A tryptophan in a loop is the most distinctive residue of the binding site on the target, a YokE-like PH domain-containing protein from Bacillota. The binder is a 64-residue minibinder with two helices. All structures and outcomes here are computed, and none rests on a binding measurement.

Target: MIINFFETAEGLDKRAVQGGIYHVELLKKGEEQAISLYIGESVWIIERCGIHLYAFFENPSYFGLTKIDLEDDSLILKFSFREKIEGKKSVLSIGKYKEAELRYIKEDNPITQLSTSDNQIRNIDEKVRRVQDEMKKFGFR

Starting binder: MKSLQEIAKEFKEFFKENSGEFLEFQEKDDDYDPEFLERLQKRASKQYKKFKKEIKEYQKSKKK

In silico complex, binder last:
Amino acid sequence: MIINFFETAEGLDKRAVQGGIYHVELLKKGEEQAISLYIGESVWIIERCGIHLYAFFENPSYFGLTKIDLEDDSLILKFSFREKIEGKKSVLSIGKYKEAELRYIKEDNPITQLSTSDNQIRNIDEKVRRVQDEMKKFGFR
Amino acid sequence: MKSLQEIAKEFKEFFKENSGEFLEFQEKDDDYDPEFLERLQKRASKQYKKFKKEIKEYQKSKKK
């Protein structure tokens, strides 16, 4: 599996060291269709996504994937910036983050999340089943 | 040779070590210090280049 962690033509996306909304997707080489895995928010996106990467490498089922998928170099796990949220941690900025996160969850339909602004699906077997079924549907495997 | 878990752990620990500075800065000021943000961006970019290099080395050693 190839990791694309906030990559641009110029290197690391500078917005990843700031706050906002980020998107985790599964791609396959030669396919245009992307599978939306996760939408999240953080005041410090790169730190939050570093934690996600570690959890994923400890156990690929963290994003509904398998050890076989991890060894498949036709698959790409992509982290990308979705929207910048300005400002410090505050009651006002927390509301902006939650509102934007919910909007992008509705837009992108990330399959490891519920339709709310809550975290991932807790049942690991259900999460793996959803991601593996979506992969089969789109010819990823 | 480092495992994928070790590479990812070092990457996240780098940012974890700096989170205190980021939070302390935000508590003291309503606006970001542009010089601090630029220094943080440079450090993050350097750490990311190291991470990419280590991932590539892991993949080469395992498959080829």

Binder helix 1 runs past target F57, Y54, G50 and the tryptophan, W44. Helix 2 passes target V17, L12 and F5. Each step edits the baseline, the best design so far, and is compared with it.

## Step 1: K9A and K12S

With K9A and K12S in helix 1, the binder is predicted to bind more weakly than the baseline. A9 still touches target Y54, but S12 trades the lysine's packing on target G50, I51 and Y54 for a hydrogen bond to the G50 backbone. The lost packing may be the cost, although the edits are not separated. Neither is kept.

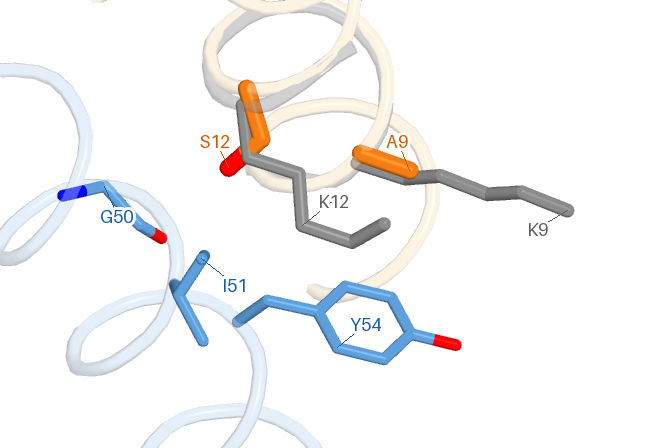
K9A and K12S near target G50, I51 and Y54, with old side chains in gray, new ones in orange and target residues in blue. Dashes in these pictures mark polar contacts in a single prediction; a bond that most other predictions lack is treated as absent in the text.

## Step 2: K62Y

The K62Y change is predicted to be about neutral for binding. Near the end of helix 2, the lysine only grazes target E71, whereas tyrosine rests against it. The added packing may merely offset the loss of a positive charge beside an acid. K62 stays.

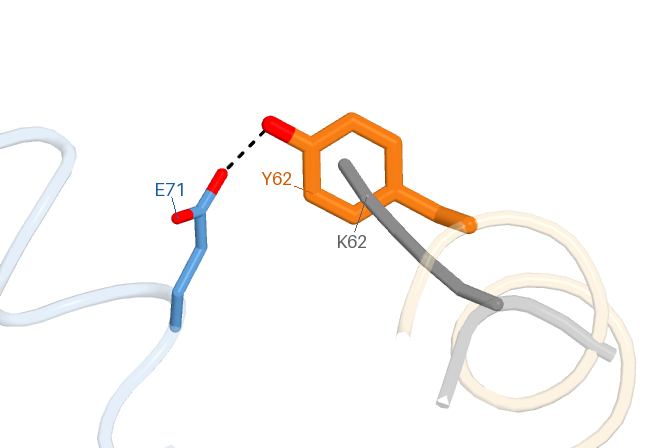
K62Y beside target E71.

## Step 3: A44F

A44F is expected to make the binder less potent. The helix 2 alanine lies at the edge of contact with target L12, V17 and I46. Phenylalanine reaches target W44 and I46, but binder Q41 loses its packing on V17. The ring may crowd its neighbors, and the edit is dropped.

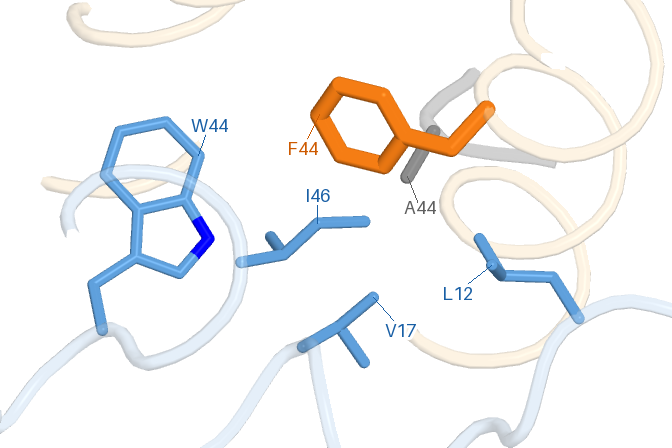
A44F among target L12, V17, W44 and I46.

## Step 4: F15R

The F15R binder is predicted to bind far more weakly than the baseline. In helix 1, F15 lies against target W44, I46 and E47. With arginine, the complex cannot be modelled with confidence, so no new contacts can be described. A charge is probably a poor replacement for a ring on this largely nonpolar patch. F15 stays.

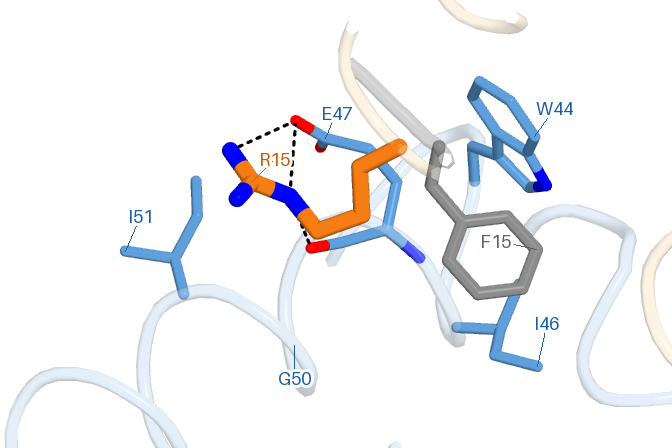
F15R with target W44, I46, E47, G50 and I51.

## Step 5: S45F

The S45F change hurts predicted binding. The helix 2 serine hardly reaches target L12. Phenylalanine packs against it, while binder Y48 loses its packing on target E7. These shifts do not clearly explain the result, and S45 stays.

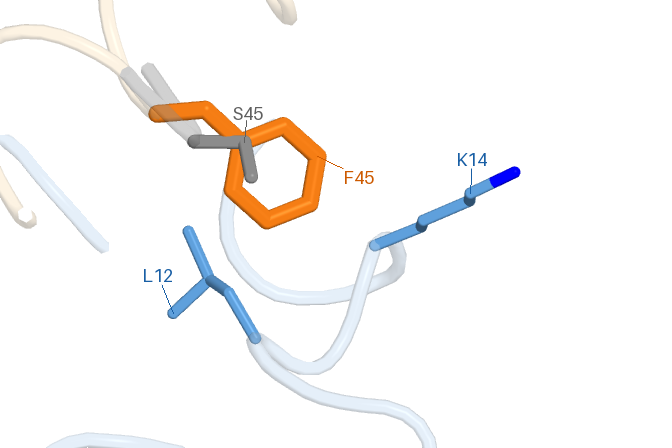
S45F near target L12 and K14.

## Step 6: I55L

I55L is expected to make the binder more potent. In helix 2, isoleucine touches target F57, and leucine reaches both F57 and I3. Leucine branches farther from the backbone and generally favors helices, so it may fit this nonpolar surface better. Elsewhere, binder F11 gains target I46, binder Y48 shifts its packing from target E7 to G11, and binder K62 pairs with target D73. I55L enters the baseline.

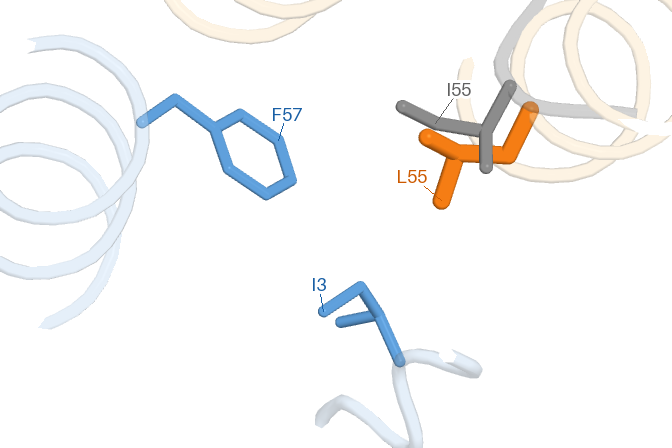
I55L against target I3 and F57.

## Step 7: K12W

With K12W, the binder is predicted to bind more weakly than the baseline. Tryptophan keeps target G50 and I51 and exchanges Y54 for E47, while neighboring binder F11 comes off G50. The rigid indole may be too bulky where helix 1 meets the target helix. The edit is dropped.

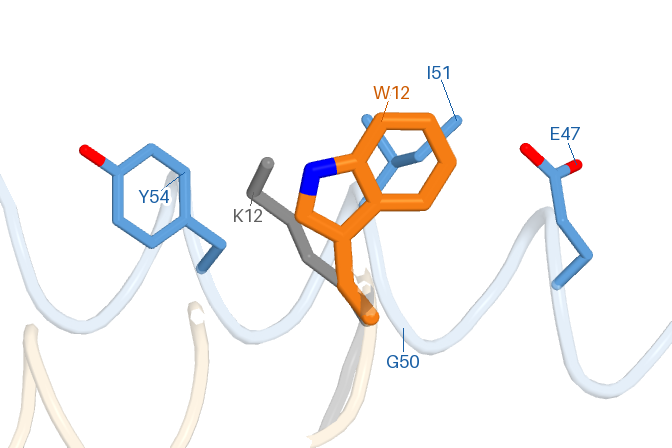
K12W over target E47, G50, I51 and Y54.

## Step 8: S19R and F22Y

Together, S19R and F22Y in helix 1 help predicted binding. R19 retains the serine's contact with target W44 and adds a salt bridge to target E47. In the baseline, F22 lies on target V17, Q18 and W44. Y22 instead packs against V43 and W44 and hydrogen-bonds to the V43 backbone, while binder L40 settles onto V17 and W44.

Each new side chain combines packing on the tryptophan with a polar bond beside it, which plausibly explains the gain, though neither can be credited alone. Both are carried forward.

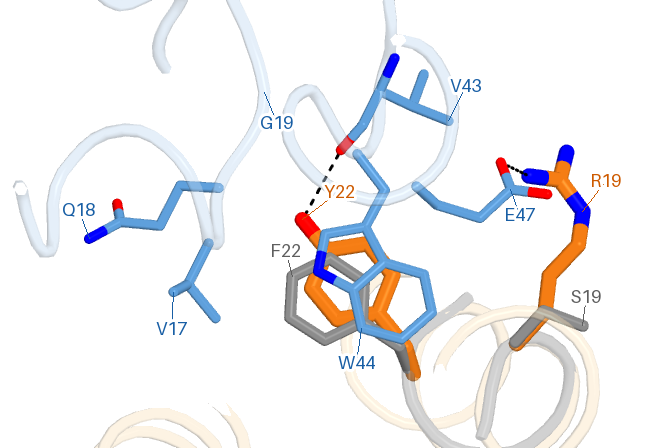
S19R and F22Y around target V17, Q18, V43, W44 and E47.

## Step 9: K12R and S45N

K12R with S45N is expected to lower the binder's potency. R12 keeps target I51 and Y54 but leaves G50, as does binder F11. N45 turns a marginal contact with target L12 into a hydrogen bond to its backbone, yet binder Y48 loses its bond to the backbone of target F5. Either edit could be responsible, and both are dropped.

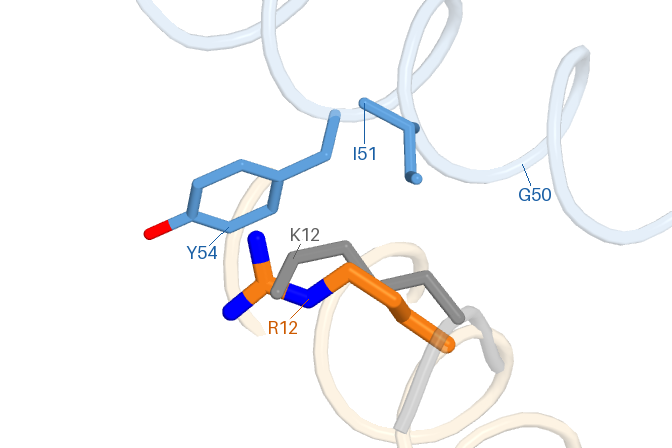
K12R near target G50, I51 and Y54.

## Step 10: F15W

The F15W binder is predicted to bind more weakly than the baseline. Tryptophan touches the same target residues as phenylalanine, W44, I46 and E47, but the hydrogen bond from binder Y48 to the target F5 backbone disappears. The larger ring may shift the binder enough to disturb helix 2. F15 stays.

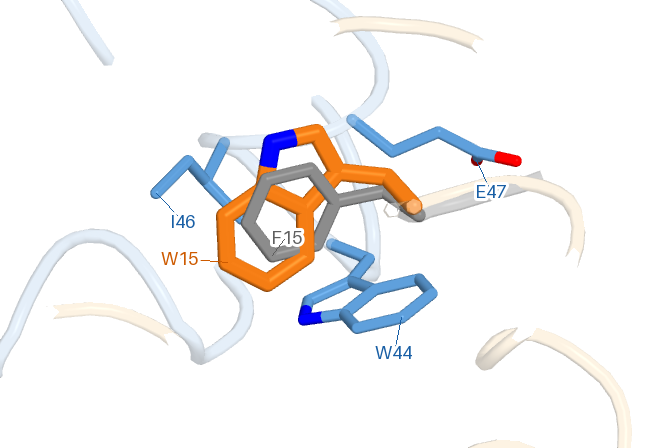
F15W against target W44, I46 and E47.

## Step 11: S45F and Y48H

The combined S45F and Y48H change is roughly neutral for predicted binding. F45 now rests on target G11. H48 preserves the tyrosine's hydrogen bond to the target F5 backbone and its packing on L12, but gives up packing on F5 and G11. The smaller histidine may make room for a phenylalanine that was unfavorable alone, although the baseline has also changed since step 5. Neither edit is kept.

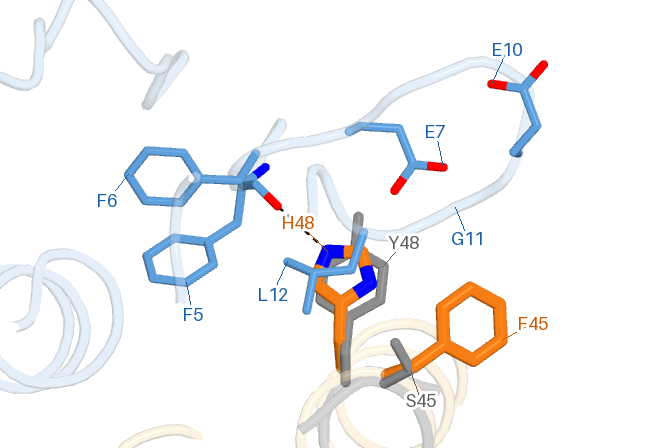
S45F and Y48H near target F5, E7, G11 and L12.

## Step 12: N18F and K52Y

N18F with K52Y is expected to leave the binder less potent. In helix 1, F18 packs on target W44, which the asparagine only brushes. In helix 2, Y52 replaces a salt bridge to target E7 with packing on F5 and E7 and hydrogen bonds to E7 and the I3 and F5 backbone. The lost charge pair may outweigh these additions, but the edits are not separated. Both are dropped.

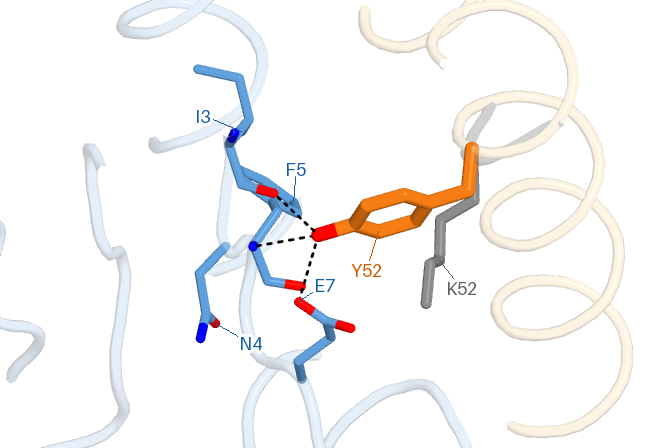
K52Y beside target I3, N4, F5 and E7.

## Step 13: D30Y

With D30Y, the binder is predicted to bind about as strongly as the baseline. The position lies in the loop between the helices, and neither side chain makes lasting contact with the target, which probably explains the indifference. D30 stays.

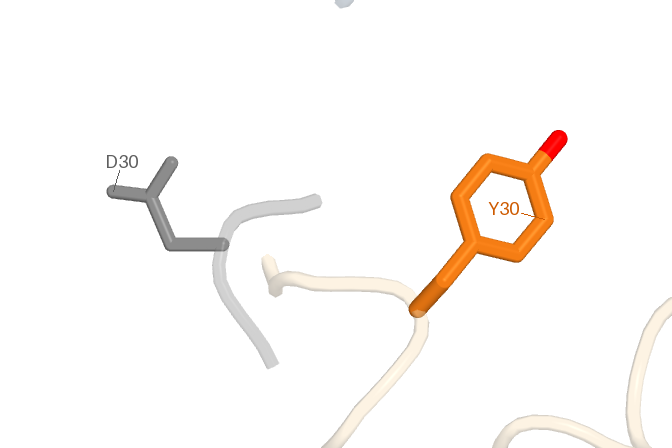
D30Y with the old binder laid onto the new pose, and no target residue close enough to draw.

## Step 14: E27M and K63R

The E27M and K63R changes together leave predicted binding about the same. In helix 1, E27 grazes target K88, and methionine finds no steady partner. At the end of helix 2, R63 forms a salt bridge with target D73, which K63 scarcely touches in this baseline. A peripheral charge pair may be worth little in water. Neither edit is kept.

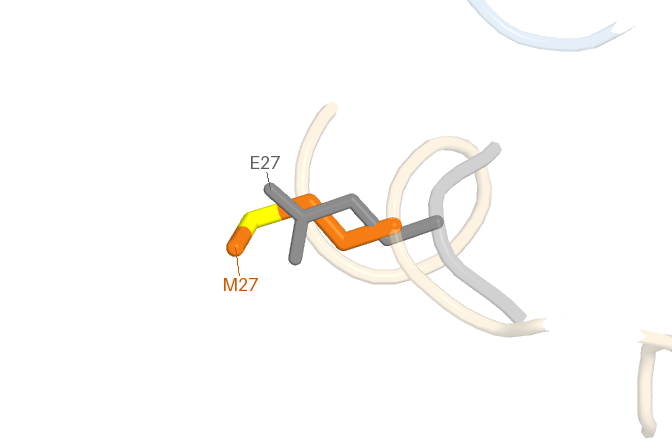
E27M, with no target residue close enough to draw.

## Step 15: L37Y

L37Y is expected to leave the binder about equally potent. The helix 2 leucine packs against target Q18, whereas tyrosine hydrogen-bonds to it, and binder Q41 gains a bond to the target K14 backbone. Glutamine offers both a carbon chain and an amide, so the two kinds of contact may be of similar value. L37 stays.

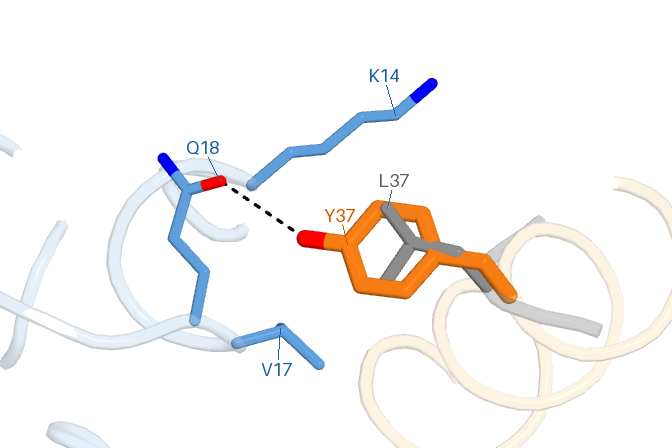
L37Y near target K14, V17 and Q18.

## Step 16: K12I and K62R

With K12I and K62R, the binder is predicted to bind more strongly than the baseline. I12 gives up target Y54 but covers G50 and I51 with a compact nonpolar side chain, although binder F11 leaves G50. R62 keeps the lysine's salt bridges to target E71 and D73, and adds packing on E71 and a hydrogen bond to its backbone, as suits arginine's broad guanidinium group. Binder Q41 also bonds to the target K14 backbone. The gain cannot be divided between the edits, and both enter the baseline.

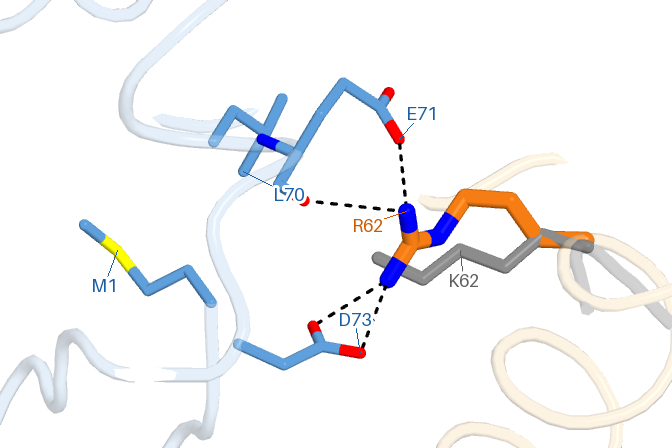
K62R near target M1, L70, E71 and D73.

## Step 17: I12S and F51Y

The I12S and F51Y changes together hurt predicted binding severely. S12 loses target I51 and only skims G50. In helix 2, Y51 keeps the phenylalanine's contact with target L53 but loses F5, and binder F11 comes off target I46. Thinner packing and a hydroxyl in a nonpolar patch may both contribute. Both edits are dropped.

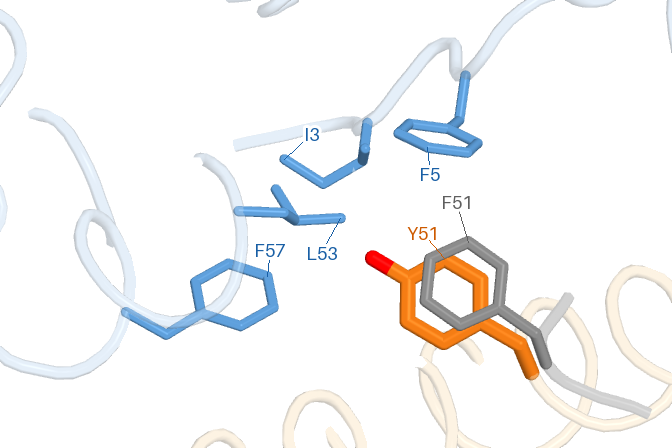
F51Y among target I3, F5, L53 and F57.

## Step 18: I12A

I12A is expected to make the binder less potent. Alanine loses the isoleucine's packing on target G50 and I51, leaving only a faint contact with G50. Since this edit is made alone, it suggests that the position needs enough side chain to cover the space that the glycine leaves open. I12 stays.

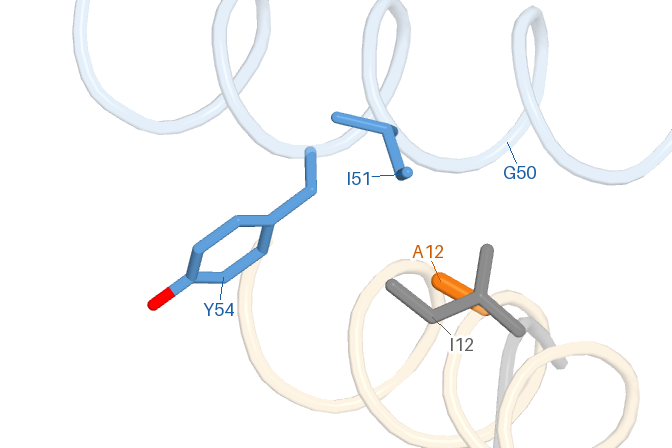
I12A near target G50, I51 and Y54.

## The resulting design

The best design is that of step 16, carrying K12I, S19R, F22Y, I55L and K62R. It is predicted to bind far more strongly than the starting binder, and its interface is modelled with confidence.

Final binder: MKSLQEIAKEFIEFFKENRGEYLEFQEKDDDYDPEFLERLQKRASKQYKKFKKELKEYQKSRKK

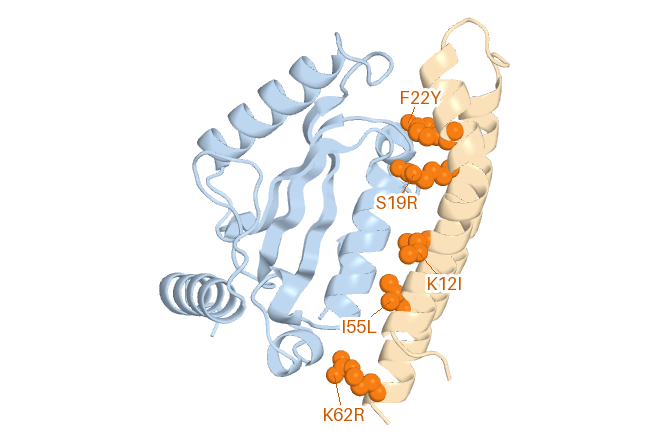
The final complex, with the target in pale blue, the binder in pale orange and side chains that differ from the start as orange spheres.

## What the target asks of a binder

The predictions favor closely fitted nonpolar side chains at the center: binder F15 on target W44 and I46, a medium-sized residue such as binder I12 over target G50 and I51, and binder L55 on target I3 and F57. Binder L4, A8, F11 and F51 complete this surface, though none is tested alone.

Around it, the favored designs pair packing with polar bonds. Binder R19 and Y22 flank target W44 and bond to E47 and the V43 backbone, while binder Y48 bonds to the target F5 backbone. Positive side chains at binder positions 52 and 62 meet target E7 and the E71 and D73 pair.

The predictions disfavor arginine or tryptophan at binder position 15, very small or very bulky residues at 12, and phenylalanine introduced alone at 44 or 45. The edits tried at binder positions 27, 30, 37 and 63 make little difference, and added contacts alone do not ensure stronger predicted binding.